The target was an RNA polymerase sigma-70 factor (ECF subfamily) from Chitinophaga.

Target sequence: MSVIKQDSILLEQLKAGCEQAFAEFYAKYRKYLMVVAVSLLNDEMEAQDLVQDFFIDFWQKQLFNRIDPAYHKGEGELMKNYIHRIVYNRCMDRISQRRSQQQKIDDMPAPDISCPPENRMEAMEWQRQLSYTLQAAIAKVPPLSARVFELSYIHRKSRHEIAAQMGVSPHTVKNQLVRAVRILRAQLKKG

Starting minibinder sequence: MKLSLLEQLISYASSFQREKEEFEKDIEEEDDEDDEDVVEILKELFQFFRAATYRLFYILYIN

Folding the sequences together gives this model.
């Protein structure tokens, strides 16, 4: 008997923040969602962008937390139906934008992310360079500003919580955040 | 427990968007004058990390 990962188990693991569960979710649904999006948009590049945005949003905004099994009791493909509805609605919105005669936004240069890497070696090198560039930029931030930035951006603490934790005023926290983001912007523009 | 590079990028992008919204509220409620410059910096950082997230996600999960 093969090991079967049901969507109910996958959903619980996603809610627990498991990256492996996200990779499994992607592998399970990426082709299905591409078929849906291509069928509606009749444009493989647009469909790829839309589906990619969906997967990023699903993880980043934790959309899996909006899925309530009790609310959809008896529904055998709860997750599939949920993500299908989101992608379908996004496709309809994209089609509606075309009808509004928006001046050819498509005339703007496409972001680099629409161009796939040339090969696996280039992809690995890009990932390594990104990690290095990020580490180098953060290293340029002075210690106090870096500590405030870490508490705010990685540990997601409010300005008030940071101020209380560090024994400083909320104005000091705000000023340190400003200093950090100015330095980060300057460093990342140079790279 | 270490965050992966993808989780770090997502966290940064989310945090820059949240902080931009906080500064926009500061502009409306107070006479904090640094405001539009910082908001623009946060928009640039958000766009950078969002673009990096898309490309890394593509590399790791889409091909």
């Amino acid at each position: 008997m093969s090991v079967i990962k049901q969507d109910s188990i996958l959903l619980e693991q996603l809610k627990a923040g498991c990256e492996q569960a996200f990779a499994e979710f992607y592998a399970k649904y990426r082709k299905y969602l591409m078929v849906v999006a291509v069928s509606l948009l009749n444009d493989e590049m647009e469909a790829q962008d839309l589906v990619q945005d969906f997967f990023i949003d699903f993880w980043q905004k934790q959309l899996f937390n909006r899925i309530d099994p009790a609310y959809h009791k008896g529904e055998g493909e709860l997750m599939k139906n949920y993500i299908h509805r989101i992608v379908y609605n996004r496709c309809m919105d994209r089609i509606s934008q075309r009808r509004s005669q928006q001046q050819k936004i498509d005339d703007m240069p496409a972001p680099d992310i629409s161009c796939p890497p040339e090969n696996r070696m280039e992809a690995m090198e890009w990932q390594r360079q990104l990690s290095y560039t990020l580490q180098a930029a953060i290293a340029k931030v002075p210690p106090l500003s870096a500590r405030v930035f870490e508490l705010s951006y990685i540990h997601r603490k409010s300005r008030h919580e940071i101020a209380a934790q560090m024994g400083v005023s909320p104005h000091t926290v705000k000023n340190q955040l400003v200093r950090a983001v100015r330095i980060l912007r300057a460093q990342l523009k140079k790279g | 427990m270490k965050l992966s590079l993808l989780e770090q990028l997502i966290s940064y992008a989310s945090s820059f968007q949240r902080e931009k919204e906080e500064f926009e509220k500061d502009i409306e409620e107070e006479d904090d004058e640094d405001d539009e410059d910082v908001v623009e910096i946060l928009k640039e950082l958000f766009q950078f990390f969002r673009a990096a997230t898309y490309r890394l996600f593509y590399i790791l999960y889409i091909n």

All structures were computed rather than measured, so every effect on binding is a prediction.

The first variant combined F16Y, R18E and E44D, and predicted affinity fell sharply relative to the starting design, which remained the parent. In the binder's first helix, Phe16 had rested against target Phe149, Tyr153 and Val181, while Arg18 had hydrogen-bonded to the backbone of target Ser152. In its second helix, Glu44 had formed a salt bridge with target Arg185. The variant could not be placed reliably on the target. A buried hydroxyl, a lost hydrogen bond or a shortened acidic side chain could each have contributed.

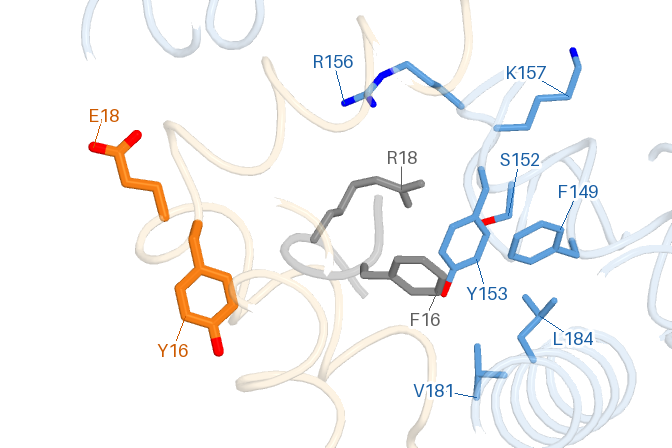
F16Y and R18E on the parent's pose, with old side chains in gray, new ones in orange and target residues, including Phe149, Tyr153 and Arg156, in blue. Throughout, dashed lines are the polar contacts of just the one model drawn; a bond that most other predictions lack is treated as absent in the text.

The mutation F48Y left predicted affinity essentially unchanged. Phe48, in the binder's second helix, had contacted target Leu188; tyrosine kept that contact and also reached target Leu130 as the pose shifted. Either aromatic ring apparently suited these leucines, and the parent was retained.

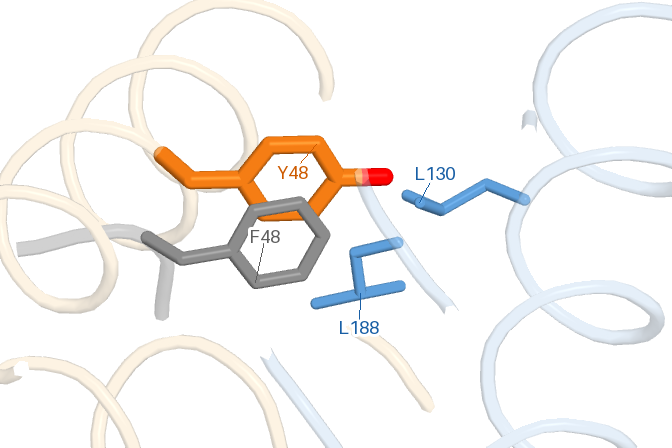
F48Y beside target Leu130 and Leu188.

L45T brought a large predicted loss and was discarded. Binder Leu45, in the second helix, had lain against target Val181 and Arg185, and no dependable binding mode emerged with threonine. This shorter, polar residue probably covered the nonpolar surface poorly, and its branching near the backbone may also have weakened the helix.

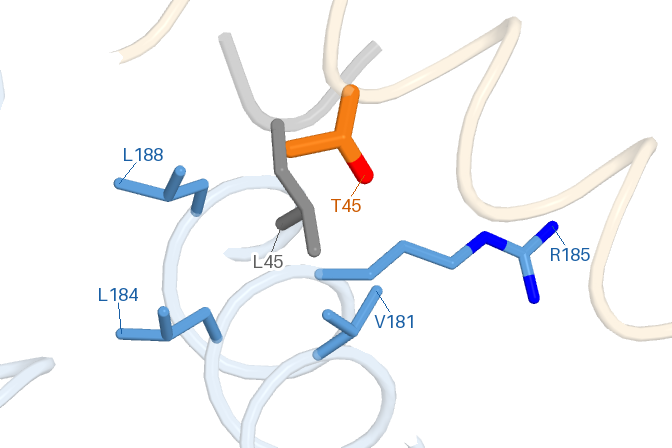
L45T among target Val181, Leu184, Arg185 and Leu188.

The Y54S variant scored level with the parent and was not adopted. Tyr54 of the binder's second helix had only grazed target Gln52, and serine made no lasting contact. Although the pose shifted and some first-helix contacts disappeared, the ring seemed dispensable.

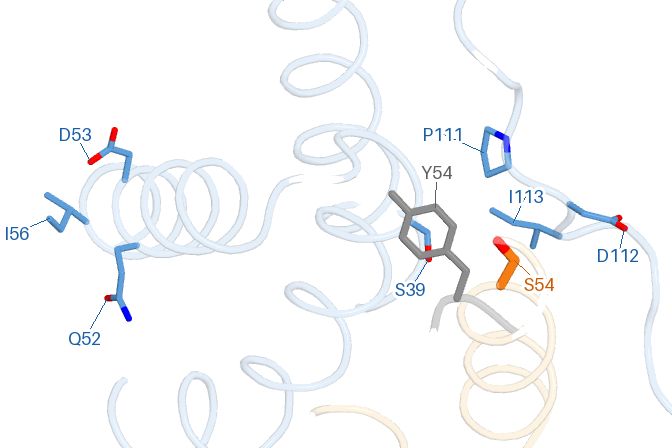
Y54S with target residues including Gln52, Asp53 and Pro111.

Y12F was expected to enhance affinity, and this variant became the parent. Tyr12, in the binder's first helix, had contacted target Phe149, Tyr153 and Ile154, whereas phenylalanine met target Leu134, Phe149 and Tyr153. Removing the hydroxyl probably let the ring settle more comfortably into this hydrophobic patch. Elsewhere, binder Leu5 reached target Ser131, binder Phe23 reached target Arg159, and binder Arg50 formed a salt bridge with target Asp49.

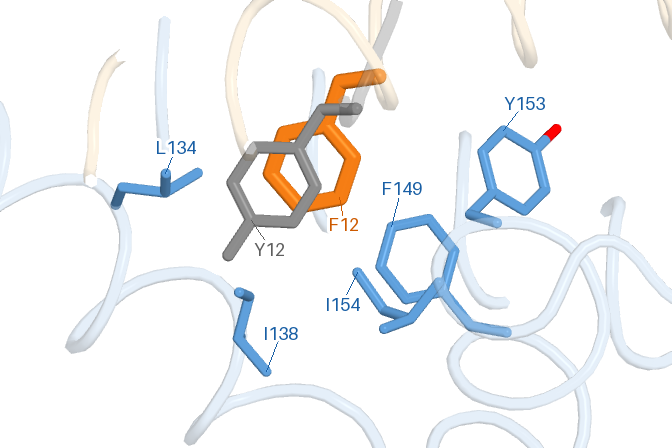
Y12F among target Leu134, Ile138, Phe149, Tyr153 and Ile154.

When S15G was added, predicted affinity rose, and the mutation was carried forward. Ser15, in the binder's first helix, had leaned on target Tyr153 and hydrogen-bonded to its backbone, but glycine scarcely reached it. Binder Ser11 and Phe12 also lost their contacts with that tyrosine, while binder Leu3 gained one with target Ile154. These changes did not readily explain the gain, particularly as glycine usually destabilizes helices.

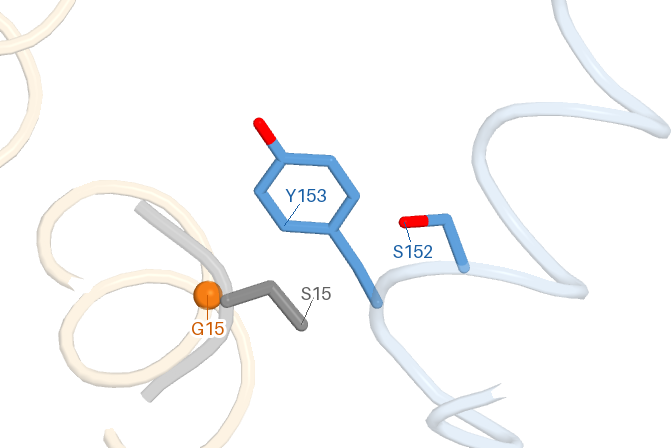
S15G beside target Ser152 and Tyr153.

A51S made no appreciable difference to predicted affinity, so the parent stood. Ala51, in the binder's second helix, had no consistent partner, and serine merely brushed target Asp112, presumably too lightly to matter.

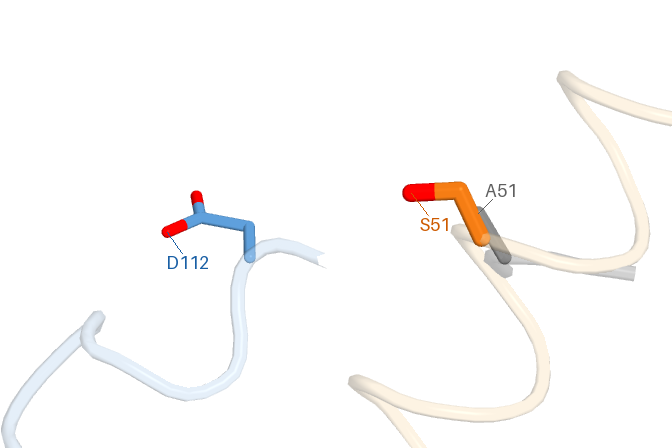
A51S near target Asp112.

The variant carrying R18E, E22D and L42F was expected to be a much weaker binder and was set aside. In the binder's first helix, Glu18 replaced a like-charge pairing with target Arg156 by a salt bridge, but gave up the hydrogen bond to the backbone of target Ser152. Binder residue 22 still only skimmed target Arg159, and residue 42, in the second helix, still contacted target Val181. The pose shifted, and binder Phe12 lost contact with target Ile138. The missing hydrogen bond or the bulkier ring may have been responsible, but neither was tested alone. An apparently attractive new charge pair did not ensure a predicted gain.

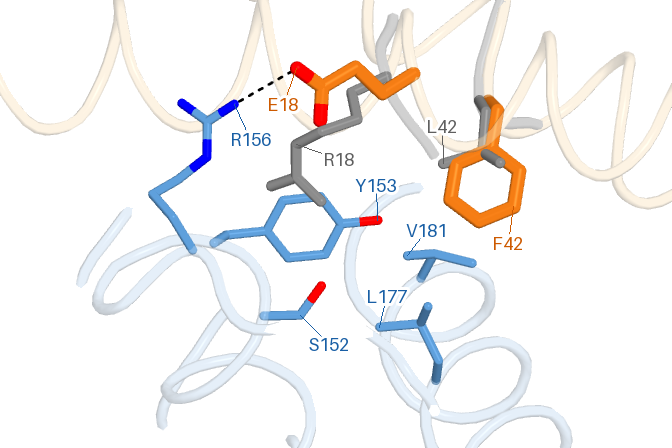
L42F and R18E with target Ser152, Tyr153, Arg156, Leu177 and Val181.

Together, F16A, D37E and A51S produced a predicted gain, and all three entered the parent. Binder Phe16 had contacted target Phe149 and Tyr153, whereas alanine kept only a faint contact with the latter. In the binder's second helix, Asp37 had by now barely reached target Arg182, and the longer glutamate formed a salt bridge with it. Binder Ser51 had no stable partner. Binder Glu19 gained a hydrogen bond to target Ser152, and binder Leu45 reached target Leu184, although some hydrophobic contacts were lost elsewhere. Because A51S alone had been neutral, the salt bridge or repacking around the smaller residue 16 seemed likelier causes, but their effects could not be separated.

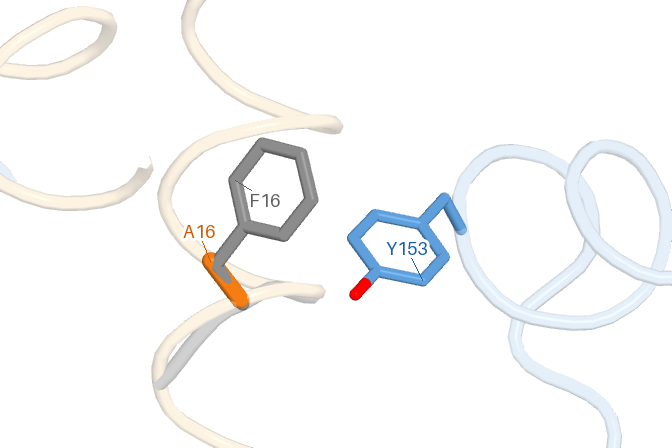
F16A near target Tyr153, with the earlier binder laid onto the new pose.

The combination of Q8L, Q17V and F48I scored far below the parent and was dropped. In the binder's first helix, Gln8 had lightly touched target Leu134 and Gln17 had lacked a regular partner, while binder Phe48 had lain against target Leu130 and Leu188. Modeling gave no trustworthy arrangement for the variant. Losing the ring was a plausible cause, though exchanging two polar residues for hydrophobic ones could also have contributed.

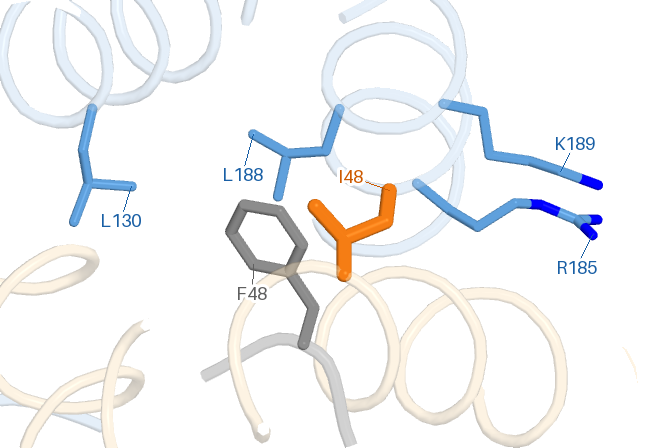
F48I on the parent's pose, with target Leu130, Arg185, Leu188 and Lys189.

F48S alone was expected to reduce affinity greatly and was not kept. With serine replacing the ring that had spanned target Leu130 and Leu188, the binder had no well-defined placement. Since tyrosine had been tolerated and the isoleucine-containing variant had not, binder position 48 appeared to need a large aromatic side chain.

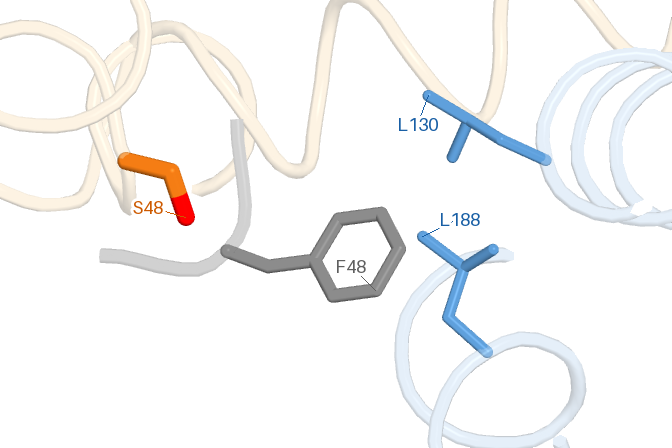
F48S on the parent's pose, beside target Leu130 and Leu188.

With K20V, predicted affinity held steady, and the parent was unchanged. Neither lysine nor valine at this first-helix position engaged the target consistently. New contacts appeared elsewhere, including one between binder Ile10 and target Ile56, but brought no evident benefit.

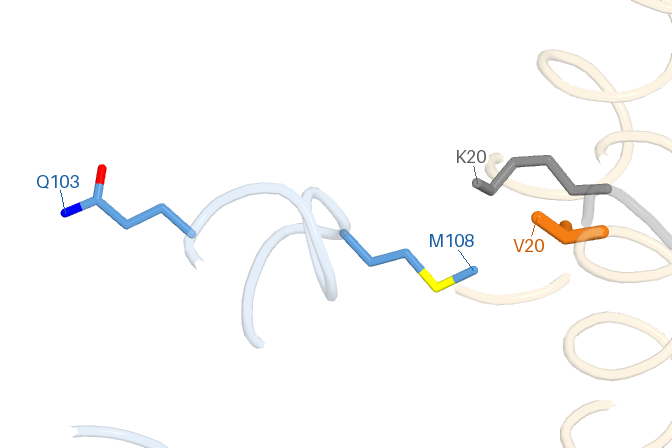
K20V with target Gln103 and Met108.

Predicted affinity fell steeply with F23Q, which was rejected. Phe23, in the binder's first helix, had nestled against target Lys174 and Val178, and the variant's position on the target was uncertain. An aromatic ring can cover both a valine and the hydrocarbon stem of a lysine, which a polar, flexible glutamine probably did less well.

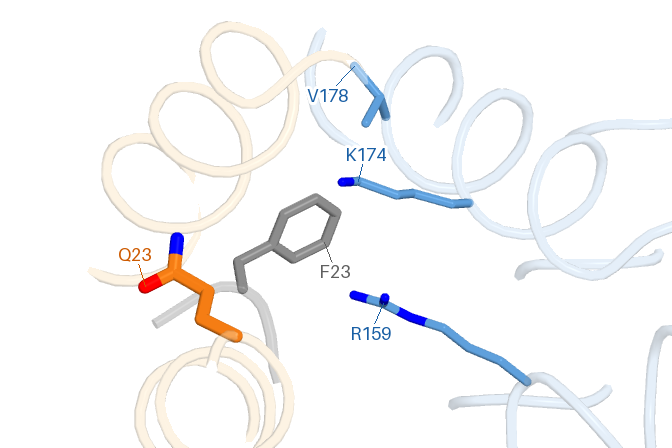
F23Q on the parent's pose, with target Arg159, Lys174 and Val178.

I62T scored about the same as the parent and was not carried forward. Ile62, near the end of the binder's second helix, had contacted target Arg30, whereas threonine found no lasting partner. The hydrogen bond from binder Ser14 to target Arg156 also disappeared, suggesting that neither interaction contributed much.

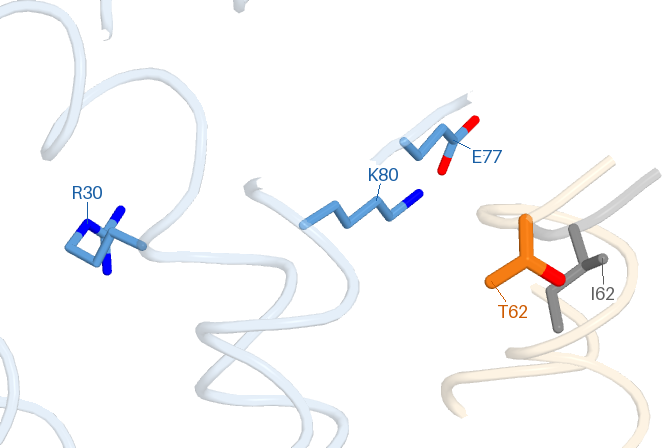
I62T with target Arg30, Glu77 and Lys80.

The charge reversal E44R gave a large predicted loss, leaving the parent in place. Binder Glu44 had formed a salt bridge with target Arg185, and no reliable complex was obtained with arginine there. The likely reason was that an attraction had become a repulsion between positive side chains.

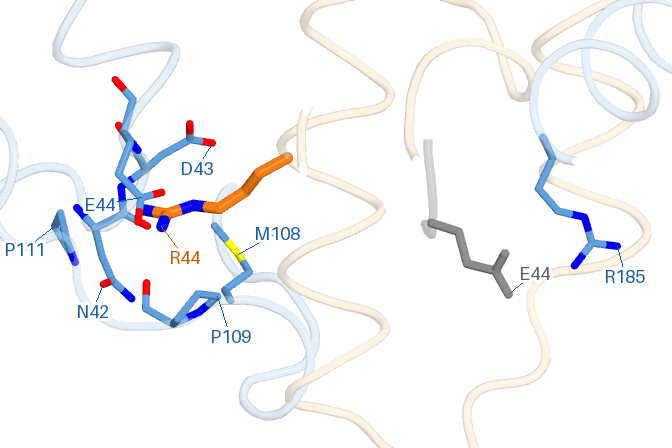
E44R on the parent's pose, with target residues including Met108, Pro109 and Arg185.

The best design overall carried Y12F, S15G, F16A, D37E and A51S. It had a confidently modeled interface and was expected to be a far stronger binder than the starting design.

Final sequence: MKLSLLEQLISFASGAQREKEEFEKDIEEEDDEDDEEVVEILKELFQFFRSATYRLFYILYIN

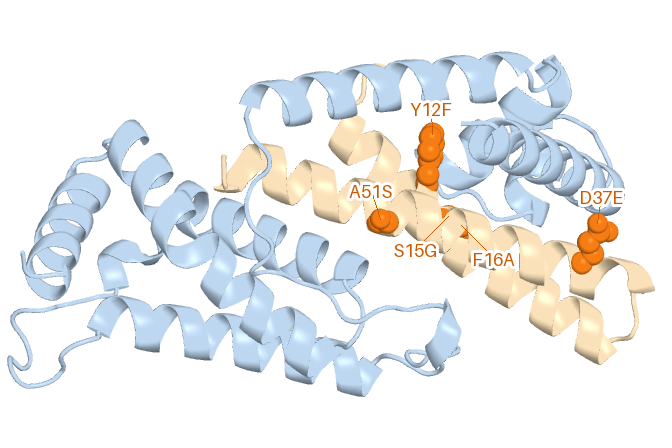
The final complex, with the target in pale blue, the binder in pale orange and side chains that differ from the start as orange spheres.

Against this target, the predictions favored a hydrophobic binder face bordered by acidic residues. The best-supported binder anchors were Phe12 in the patch around target Leu134 and Phe149, Phe23 against target Lys174 and Val178, Leu45 against target Val181, Leu184 and Arg185, and an aromatic residue 48 against target Leu130 and Leu188. Binder Glu44 was favored opposite target Arg185. Binder Glu19, Asp26, Asp35 and Glu37 complemented the basic surface formed by target Arg159, Lys174 and Arg182, though none was tested alone. Glycine was preferred at binder position 15, and alanine was accommodated at 16 alongside other mutations, while the changes tried at 20, 51, 54 and 62 mattered little individually. The predictions argued against replacing binder residues 23, 45 or 48 with smaller polar ones, and against a positive charge at 44. They also suggested caution in replacing binder Arg18, since both variants containing R18E showed large predicted losses, although each carried other mutations.